Shaping a minibinder for a glutaredoxin-like protein

The target is a glutaredoxin-like protein from the fungal family Trichosporonaceae, or possibly one domain of it. Its site spans a helix, the strand beside it and nearby loops.

Target sequence: MPPRVPISRLPRLTLFTGGPECGLCEVSRELRNADHANFQVALDYLDLVYETHPFDLELFNIRDPPKEADPMEANKWKRMYQYDIPVLHLEGKEVQRNKINTPELKKILEDWQAQRREEQQASK

The starting design, a 63-residue minibinder: SLNELYSMLGYFFLESMRLRSKYLAIGAGGPGAKKTKEYQYYDKEYRKYRREYLAAKAAIAAQ

In silico complex, binder last:
Amino acid sequence: MPPRVPISRLPRLTLFTGGPECGLCEVSRELRNADHANFQVALDYLDLVYETHPFDLELFNIRDPPKEADPMEANKWKRMYQYDIPVLHLEGKEVQRNKINTPELKKILEDWQAQRREEQQASK
Amino acid sequence: SLNELYSMLGYFFLESMRLRSKYLAIGAGGPGAKKTKEYQYYDKEYRKYRREYLAAKAAIAAQ
């Protein structure tokens, strides 16, 4: 049996949504309703995955991007994804769009972990 | 309202998950990573908000 090499870092997922909404923030009711539903569904699916396949999560609100985001890239993501949220990237590469499929995401993370172990063994 | 509470709990649950994972990753997943004050704080926050979030979700489903 090949030895298991521990993973030295967590896979980084980026979740593109129109939320979460801050409870103290003012937003239109129409935008709030649509983005709230998408965010809640995405969080429920990520919770199912996180317990067994932990990840390092970055959130990208396409309607209120992080202040440190490049404005040109932020506009690109908003134009690209405004009708397709939730969207997941793994290590900067899109892996799921419109819906988070939990069995598929677990497999994607397991494959990433296996590839990282191979890379770590090759560099020793 | 219950829906407003549910939204707020979702936000804090997600943020605590993100920060918990950040401090776990900084320790490179080693044995000392889970002993840092930052990890332990966000692990407690994560467990609290996850519990409250799931309770709010169940309460909405029971309406």
């Amino acid at each position: 049996m090949p030895p298991r090499v521990p993973i030295s870092r967590l896979p980084r997922l980026t979740l593109f949504t129109g939320g979460p909404e801050c409870g103290l923030c003012e937003v239109s009711r129409e935008l709030r309703n649509a983005d709230h539903a998408n965010f809640q569904v995405a969080l429920d699916y990520l919770d199912l995955v996180y317990e067994t396949h932990p990840f390092d999560l970055e959130l990208f609100n396409i309607r209120d991007p992080p202040k440190e985001a490049d404005p040109m890239e932020a506009n690109k993501w908003k134009r690209m994804y405004q009708y397709d949220i939730p969207v997941l990237h793994l290590e900067g590469k899109e892996v799921q769009r419109n819906k988070i499929n939990t069995p598929e995401l677990k497999k994607i993370l397991e494959d990433w972990q296996a590839q990282r172990r191979e890379e770590q063994q090759a560099s020793k | 309202s219950l829906n407003e509470l549910y939204s707020m709990l979702g936000y804090f649950f997600l943020e605590s998950m993100r920060l918990r994972s950040k401090y776990l990753a900084i320790g490179a997943g080693g044995p000392g990573a889970k002993k840092t004050k930052e990890y332990q704080y966000y692990d407690k926050e994560y467990r609290k908000y996850r519990r409250e979030y799931l309770a709010a979700k169940a309460a909405i489903a029971a309406q």

The target's helical surface mixes nonpolar F39, L43 and L46 with polar H36, Q40 and Y50 and acidic D44, D47 and E51. The strand adds D56, L57 and L59, and the loops add L10, P20, E21, P54 and F55. The binder meets them with its first and third helices.

All structures and binding effects described here are computed, not measured. Each mutant makes one replacement in the running best, initially the starting design, and is compared with it.

Would the binder bind better or worse after G10F?

Prediction: Neither, it should be similar, so the starting design stays. Binder G10, in the first helix, only grazes target F39 and L43, whereas phenylalanine rests against both and reaches L59. The binder shifts, however, and its Y11 and L14 leave target P20. The gains and losses may cancel.

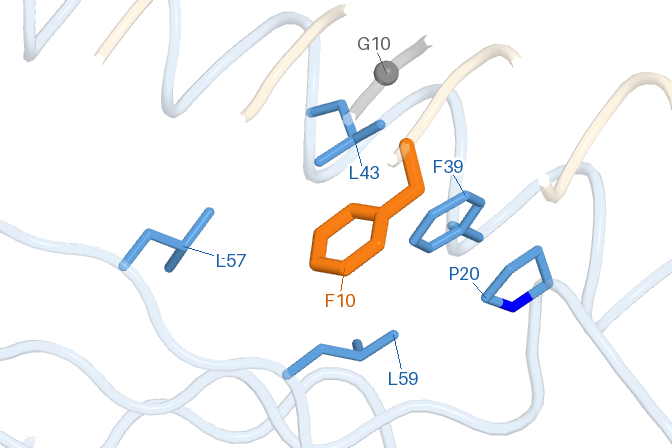
G10F near target F39, L43 and L59, with the old binder overlaid on the new pose, the old side chain gray, the new one orange and target residues blue. Only one of the repeated predictions is pictured each time, with dashes for its possible hydrogen bonds; the text counts only contacts that most of the models share.

Does S7K disrupt the binder's association with the target?

Prediction: No, association is promoted, and this mutant becomes the running best. Binder S7, in the first helix, hydrogen-bonds to target H36; lysine lies against that ring instead. The backbone of binder M17 also gains a hydrogen bond to target Y50. A longer side chain may suit this edge of the site.

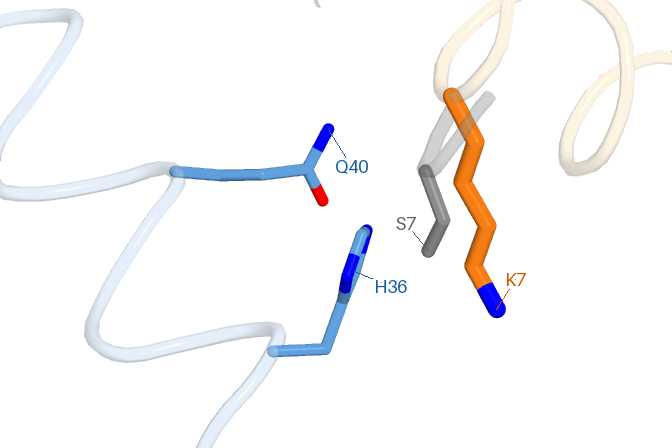
S7K beside target H36 and Q40.

Does K57R reduce binding to the target?

Prediction: Yes, it reduces it, and lysine stays. Binder K57, in the third helix, both leans on target D44 and forms a salt bridge with it. Arginine keeps only the bridge, and binder L24 and A28 lose contact with target L10 and S8. Keeping the charge seems insufficient when the shape changes.

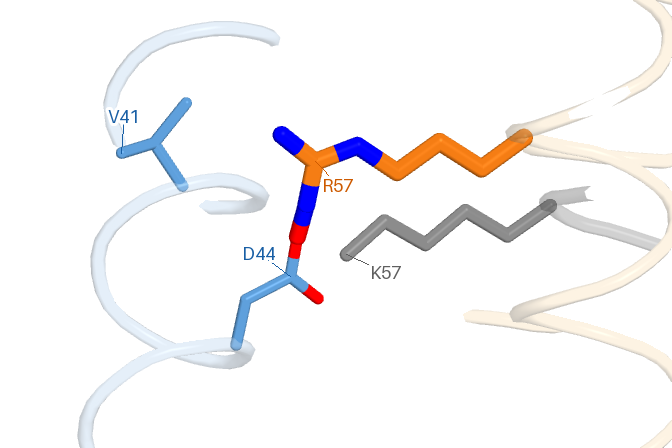
K57R beside target V41 and D44.

Rate L24F as positive, negative, or null for affinity.

Prediction: Negative, most likely, so it is dropped. Binder L24, late in the first helix, touches target L10 and P54. Phenylalanine keeps only L10, and binder A28 parts from target S8. A rigid ring may fit poorly against these loops.

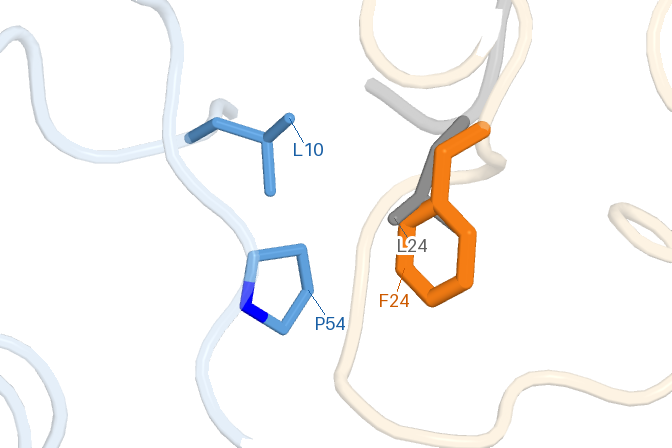
L24F beside target L10 and P54.

Would the binder bind better or worse after L24E?

Prediction: Better, and it joins K7 in the running best. Glutamate gives up leucine's contacts with target L10 and P54 and finds no lasting partner. The binder resettles, bringing its N3 and Y6 against target H36, with a hydrogen bond from N3. The benefit may come from this new seating, which suggests that position 24 need not be nonpolar.

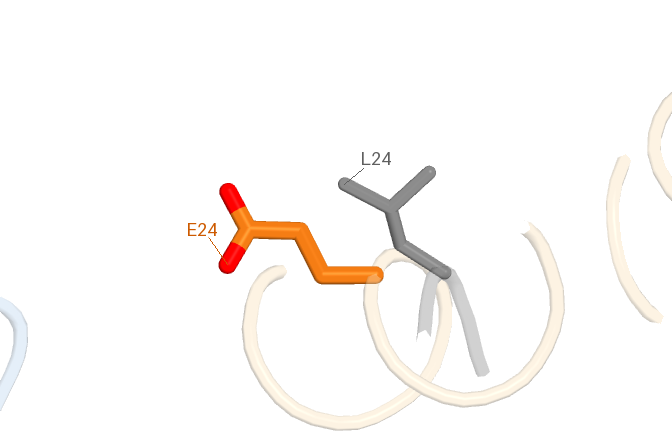
L24E, with the old binder overlaid on the new pose and no target residue near enough to draw.

Does M17R disrupt the binder's association with the target?

Prediction: Yes, association is disrupted, and methionine stays. Binder M17, midway along the first helix, nestles among target Y50, F55 and L57. Arginine keeps Y50 and forms a salt bridge with target D47, but abandons F55 and L57. The charge pair apparently cannot repay the lost hydrophobic contact.

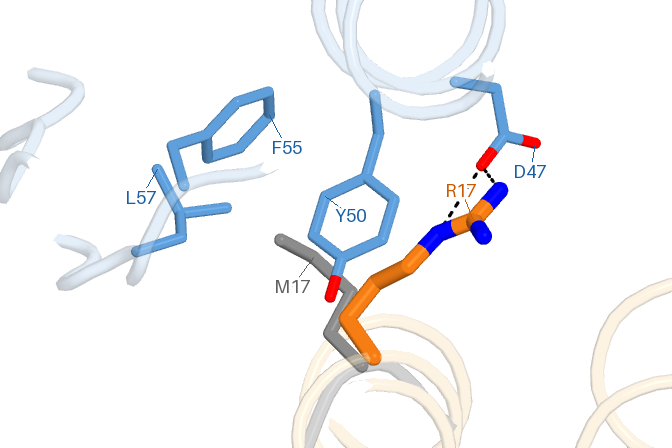
M17R among target D47, Y50, F55 and L57.

Does L9A reduce binding to the target?

Prediction: Yes, it reduces it greatly, and is rejected. Binder L9, in the first helix, lies against Q40 and L43 on the target helix. Alanine is too short to hold either, and binder F13 also loses target L46. The leucine probably secures a wider nonpolar patch.

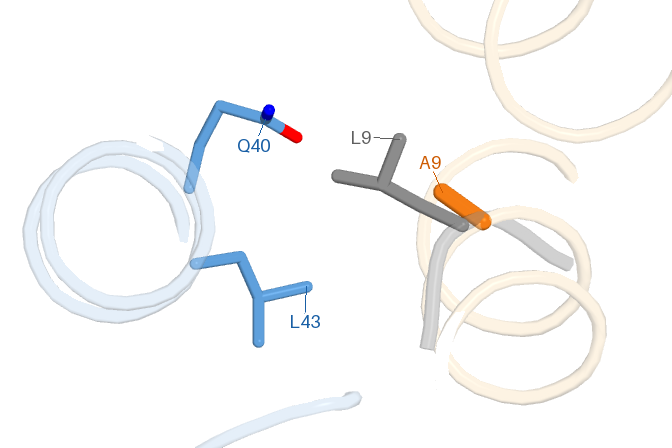
L9A facing target Q40 and L43.

Rate L9E as positive, negative, or null for affinity.

Prediction: Strongly negative, most likely, so leucine remains. Glutamate still touches target Q40 and hydrogen-bonds to it and to H36, but loses L43. Binder N3 also lets go of target H36. Both replacements of L9 forfeit L43, suggesting that nonpolar bulk matters more here than added hydrogen bonds.

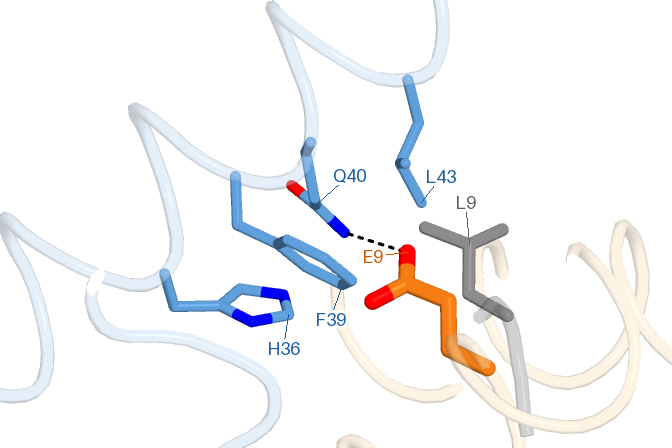
L9E near target H36, F39, Q40 and L43.

Would the binder bind better or worse after R50L?

Prediction: Worse, apparently, and arginine is kept. Binder R50, in the third helix, forms a salt bridge with target D47, while leucine makes no persistent contact. A new bridge from binder R20 to target E51 does not appear to compensate. This acidic stretch seems to favor a positive partner.

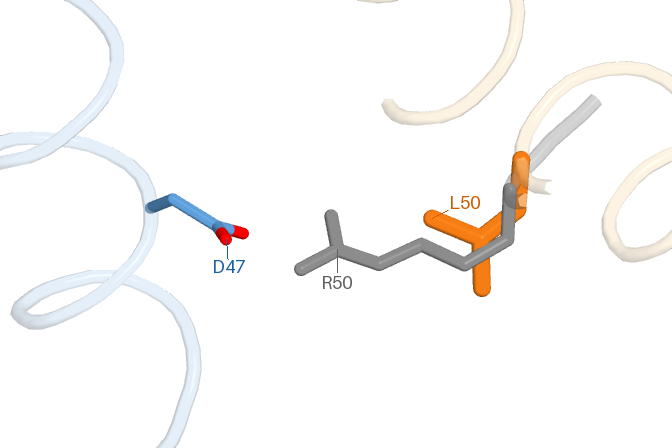
R50L opposite target D47.

Does N3E disrupt the binder's association with the target?

Prediction: No, association is about the same, and the running best stands. Binder N3, early in the first helix, touches and hydrogen-bonds to target H36; glutamate does neither. The binder moves so that its K7 meets target H36 and its Y11 meets target P20, perhaps offsetting the loss.

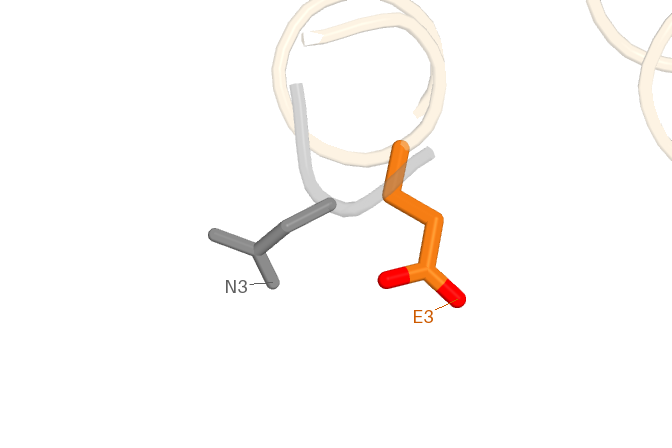
N3E, with the old binder overlaid on the new pose and no target residue within drawing range.

Does G29A reduce binding to the target?

Prediction: No, binding holds, but without a gain the replacement is not kept. Binder position 29, at the end of the first helix, has no regular contact with the target as either glycine or alanine. The added methyl group presumably has little to act on.

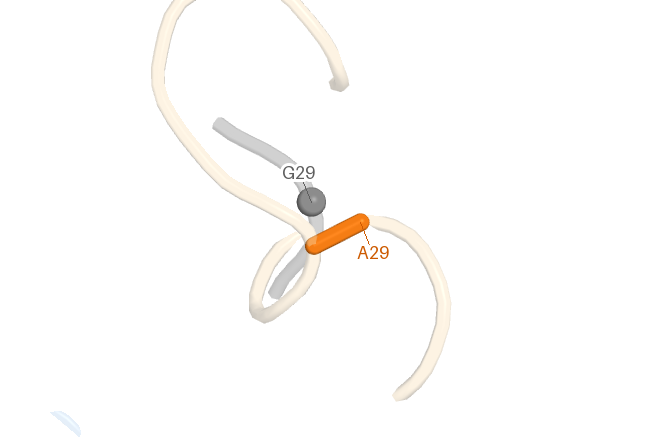
G29A, with no target residue close enough to show.

Rate D43R as positive, negative, or null for affinity.

Prediction: Positive, most likely, and it joins K7 and E24 in the running best. Neither residue at binder position 43, in the third helix, stays in touch with the target, so direct contacts do not explain the gain. Elsewhere, binder R20 gains a salt bridge to target E51 and binder S21 a hydrogen bond to target Y50. Reversing the charge may help the binder approach the acidic target helix.

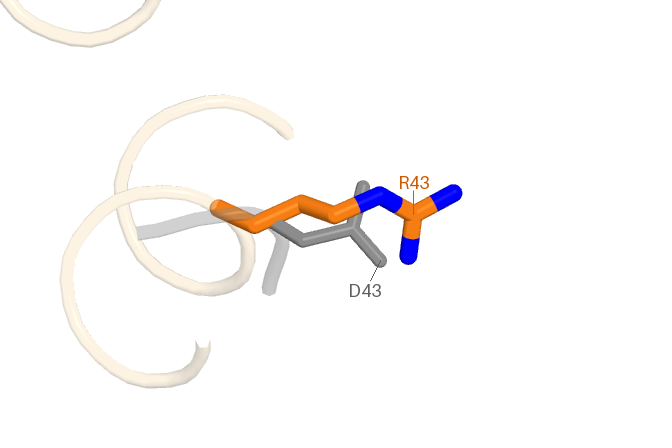
D43R, with no target residue near enough to appear.

Would the binder bind better or worse after Y6F?

Prediction: Worse, apparently, so tyrosine stays. Binder Y6, in the first helix, rests against target H36 and Q40 and hydrogen-bonds to Q40. Lacking the hydroxyl, phenylalanine settles against target G18, G19, P20 and F39. The binder shifts, and its R50 loses the salt bridge to target D47. The hydroxyl may help hold the binder in register.

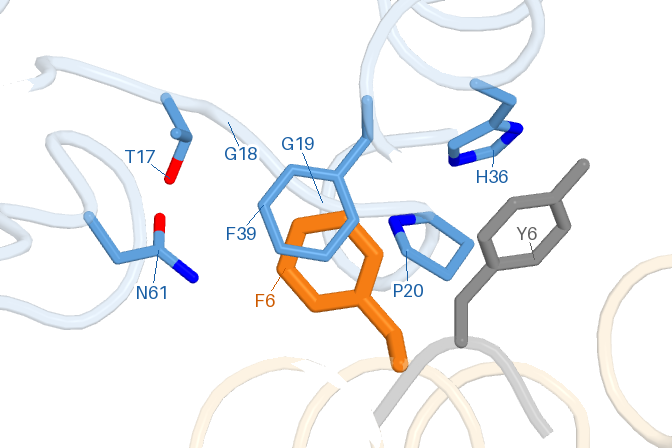
Y6F near target G18, G19, P20, H36 and F39.

Does L14F disrupt the binder's association with the target?

Prediction: No, association is essentially unaffected, and leucine is retained. Binder L14, in the first helix, covers L57 and L59 on the target strand. Phenylalanine also reaches target F39, L43 and E58, while binder N3 loses target H36. The patch seems to accept a larger hydrophobic group without rewarding it.

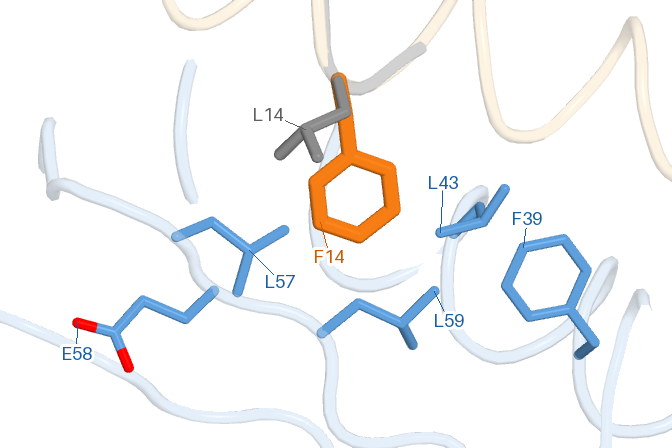
L14F against target F39, L43, L57, E58 and L59.

Does K7E reduce binding to the target?

Prediction: No, binding holds, and the running best is unchanged. Binder K7 now lies against target P20 and E21, and glutamate keeps the P20 contact. Since the opposite charge does about as well, the earlier predicted gain from lysine probably owes little to its being positive.

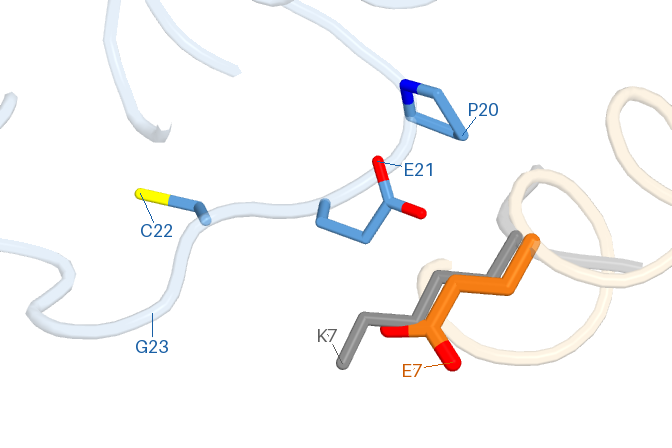
K7E beside target P20 and E21.

Rate S21N as positive, negative, or null for affinity.

Prediction: Strongly positive, most likely, and this becomes the running best. Binder S21, in the first helix, hydrogen-bonds to target Y50. Asparagine keeps that bond, adds bonds to target D56 and the F55 backbone, and nestles against L10 and Y50. Its amide reaches farther and can both donate and accept hydrogen bonds, which plausibly suits this polar cluster.

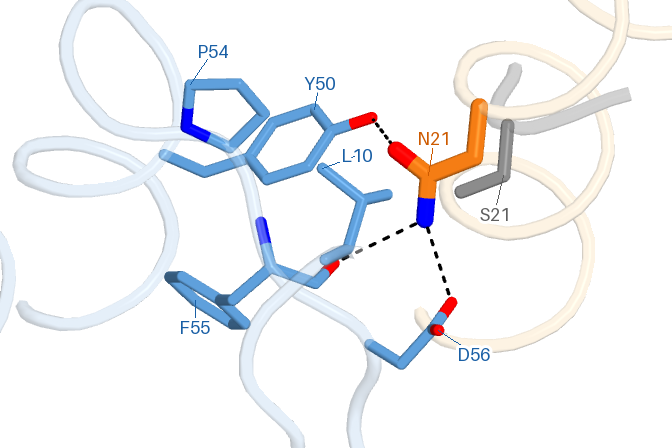
S21N among target L10, Y50, F55 and D56.

Would the binder bind better or worse after Y53K?

Prediction: Much worse, apparently, and it is discarded. Binder Y53, in the third helix, by now only brushes target D44 and D47. Lysine touches and hydrogen-bonds to target Q40, but binder Y6 no longer leans on Q40, and binder L9 loses both Q40 and L43. The tyrosine ring may support these neighbors, making it more important than its own contacts suggest.

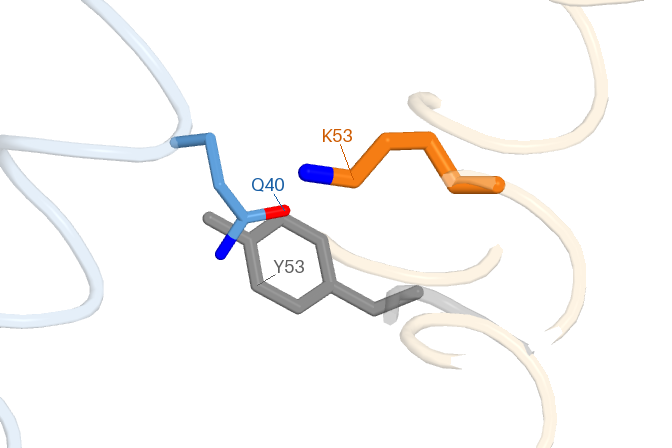
Y53K beside target Q40, with the old binder overlaid on the new pose.

Does Y6H disrupt the binder's association with the target?

Prediction: Yes, association is disrupted, and tyrosine again stays. Histidine hydrogen-bonds to target H36 and touches H36 and F39, but gives up tyrosine's hold on Q40. Phenylalanine loses Q40 too, so an aromatic ring alone seems insufficient; tyrosine's reach and hydroxyl probably matter.

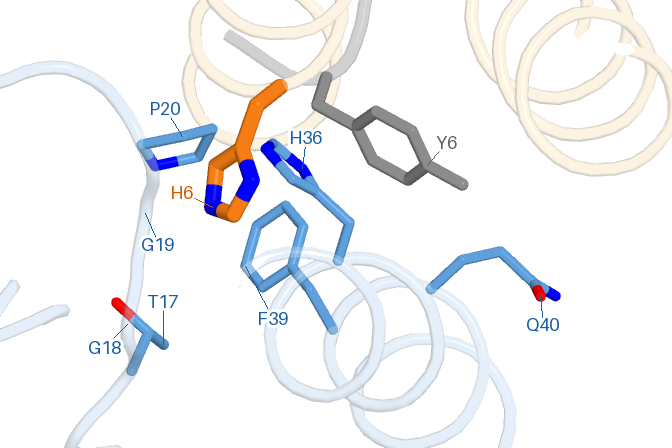
Y6H near target H36, F39 and Q40.

The best design overall carries S7K, S21N, L24E and D43R. It has a confidently modelled interface and is predicted to bind far better than the start.

Final sequence: SLNELYKMLGYFFLESMRLRNKYEAIGAGGPGAKKTKEYQYYRKEYRKYRREYLAAKAAIAAQ

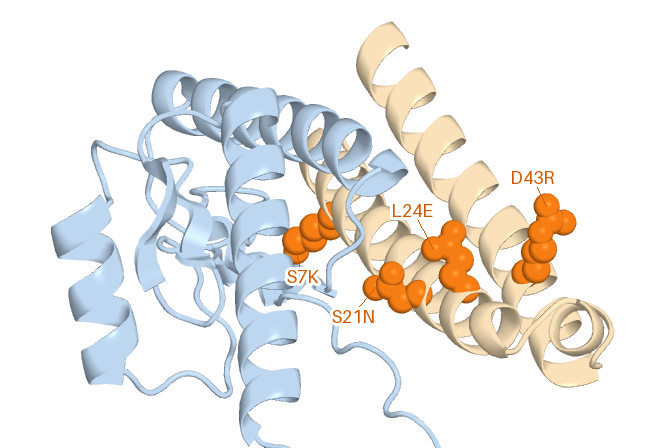
The whole final complex, with the target pale blue, the binder pale orange and side chains that differ from the start as orange spheres.

For this target, the predictions favor a hydrophobic center on the binder's first helix: leucine at 9 against target Q40 and L43, methionine at 17 against Y50, F55 and L57, and leucine or phenylalanine at 14 over the strand. Binder F13, never varied, lies between them, against target L43, L46, D47 and L57. Well-placed hydrogen bonds flank this center, from tyrosine at 6 to target Q40 and from asparagine at 21 to target Y50, D56 and the F55 backbone.

They also favor positive residues facing the acidic helix, with binder R50 at target D47, binder K57 at target D44 and binder R20, also untested, at target E51. Arginine at 43 and glutamate at 24 appear to help indirectly, while binder positions 3, 10 and 29 tolerate the replacements tried and position 7 accepts either charge. The changes to avoid are shrinking L9, putting charge at 9 or 17, placing phenylalanine at 24, and giving up binder Y6, R50, K57 or Y53, even though Y53 makes little direct contact.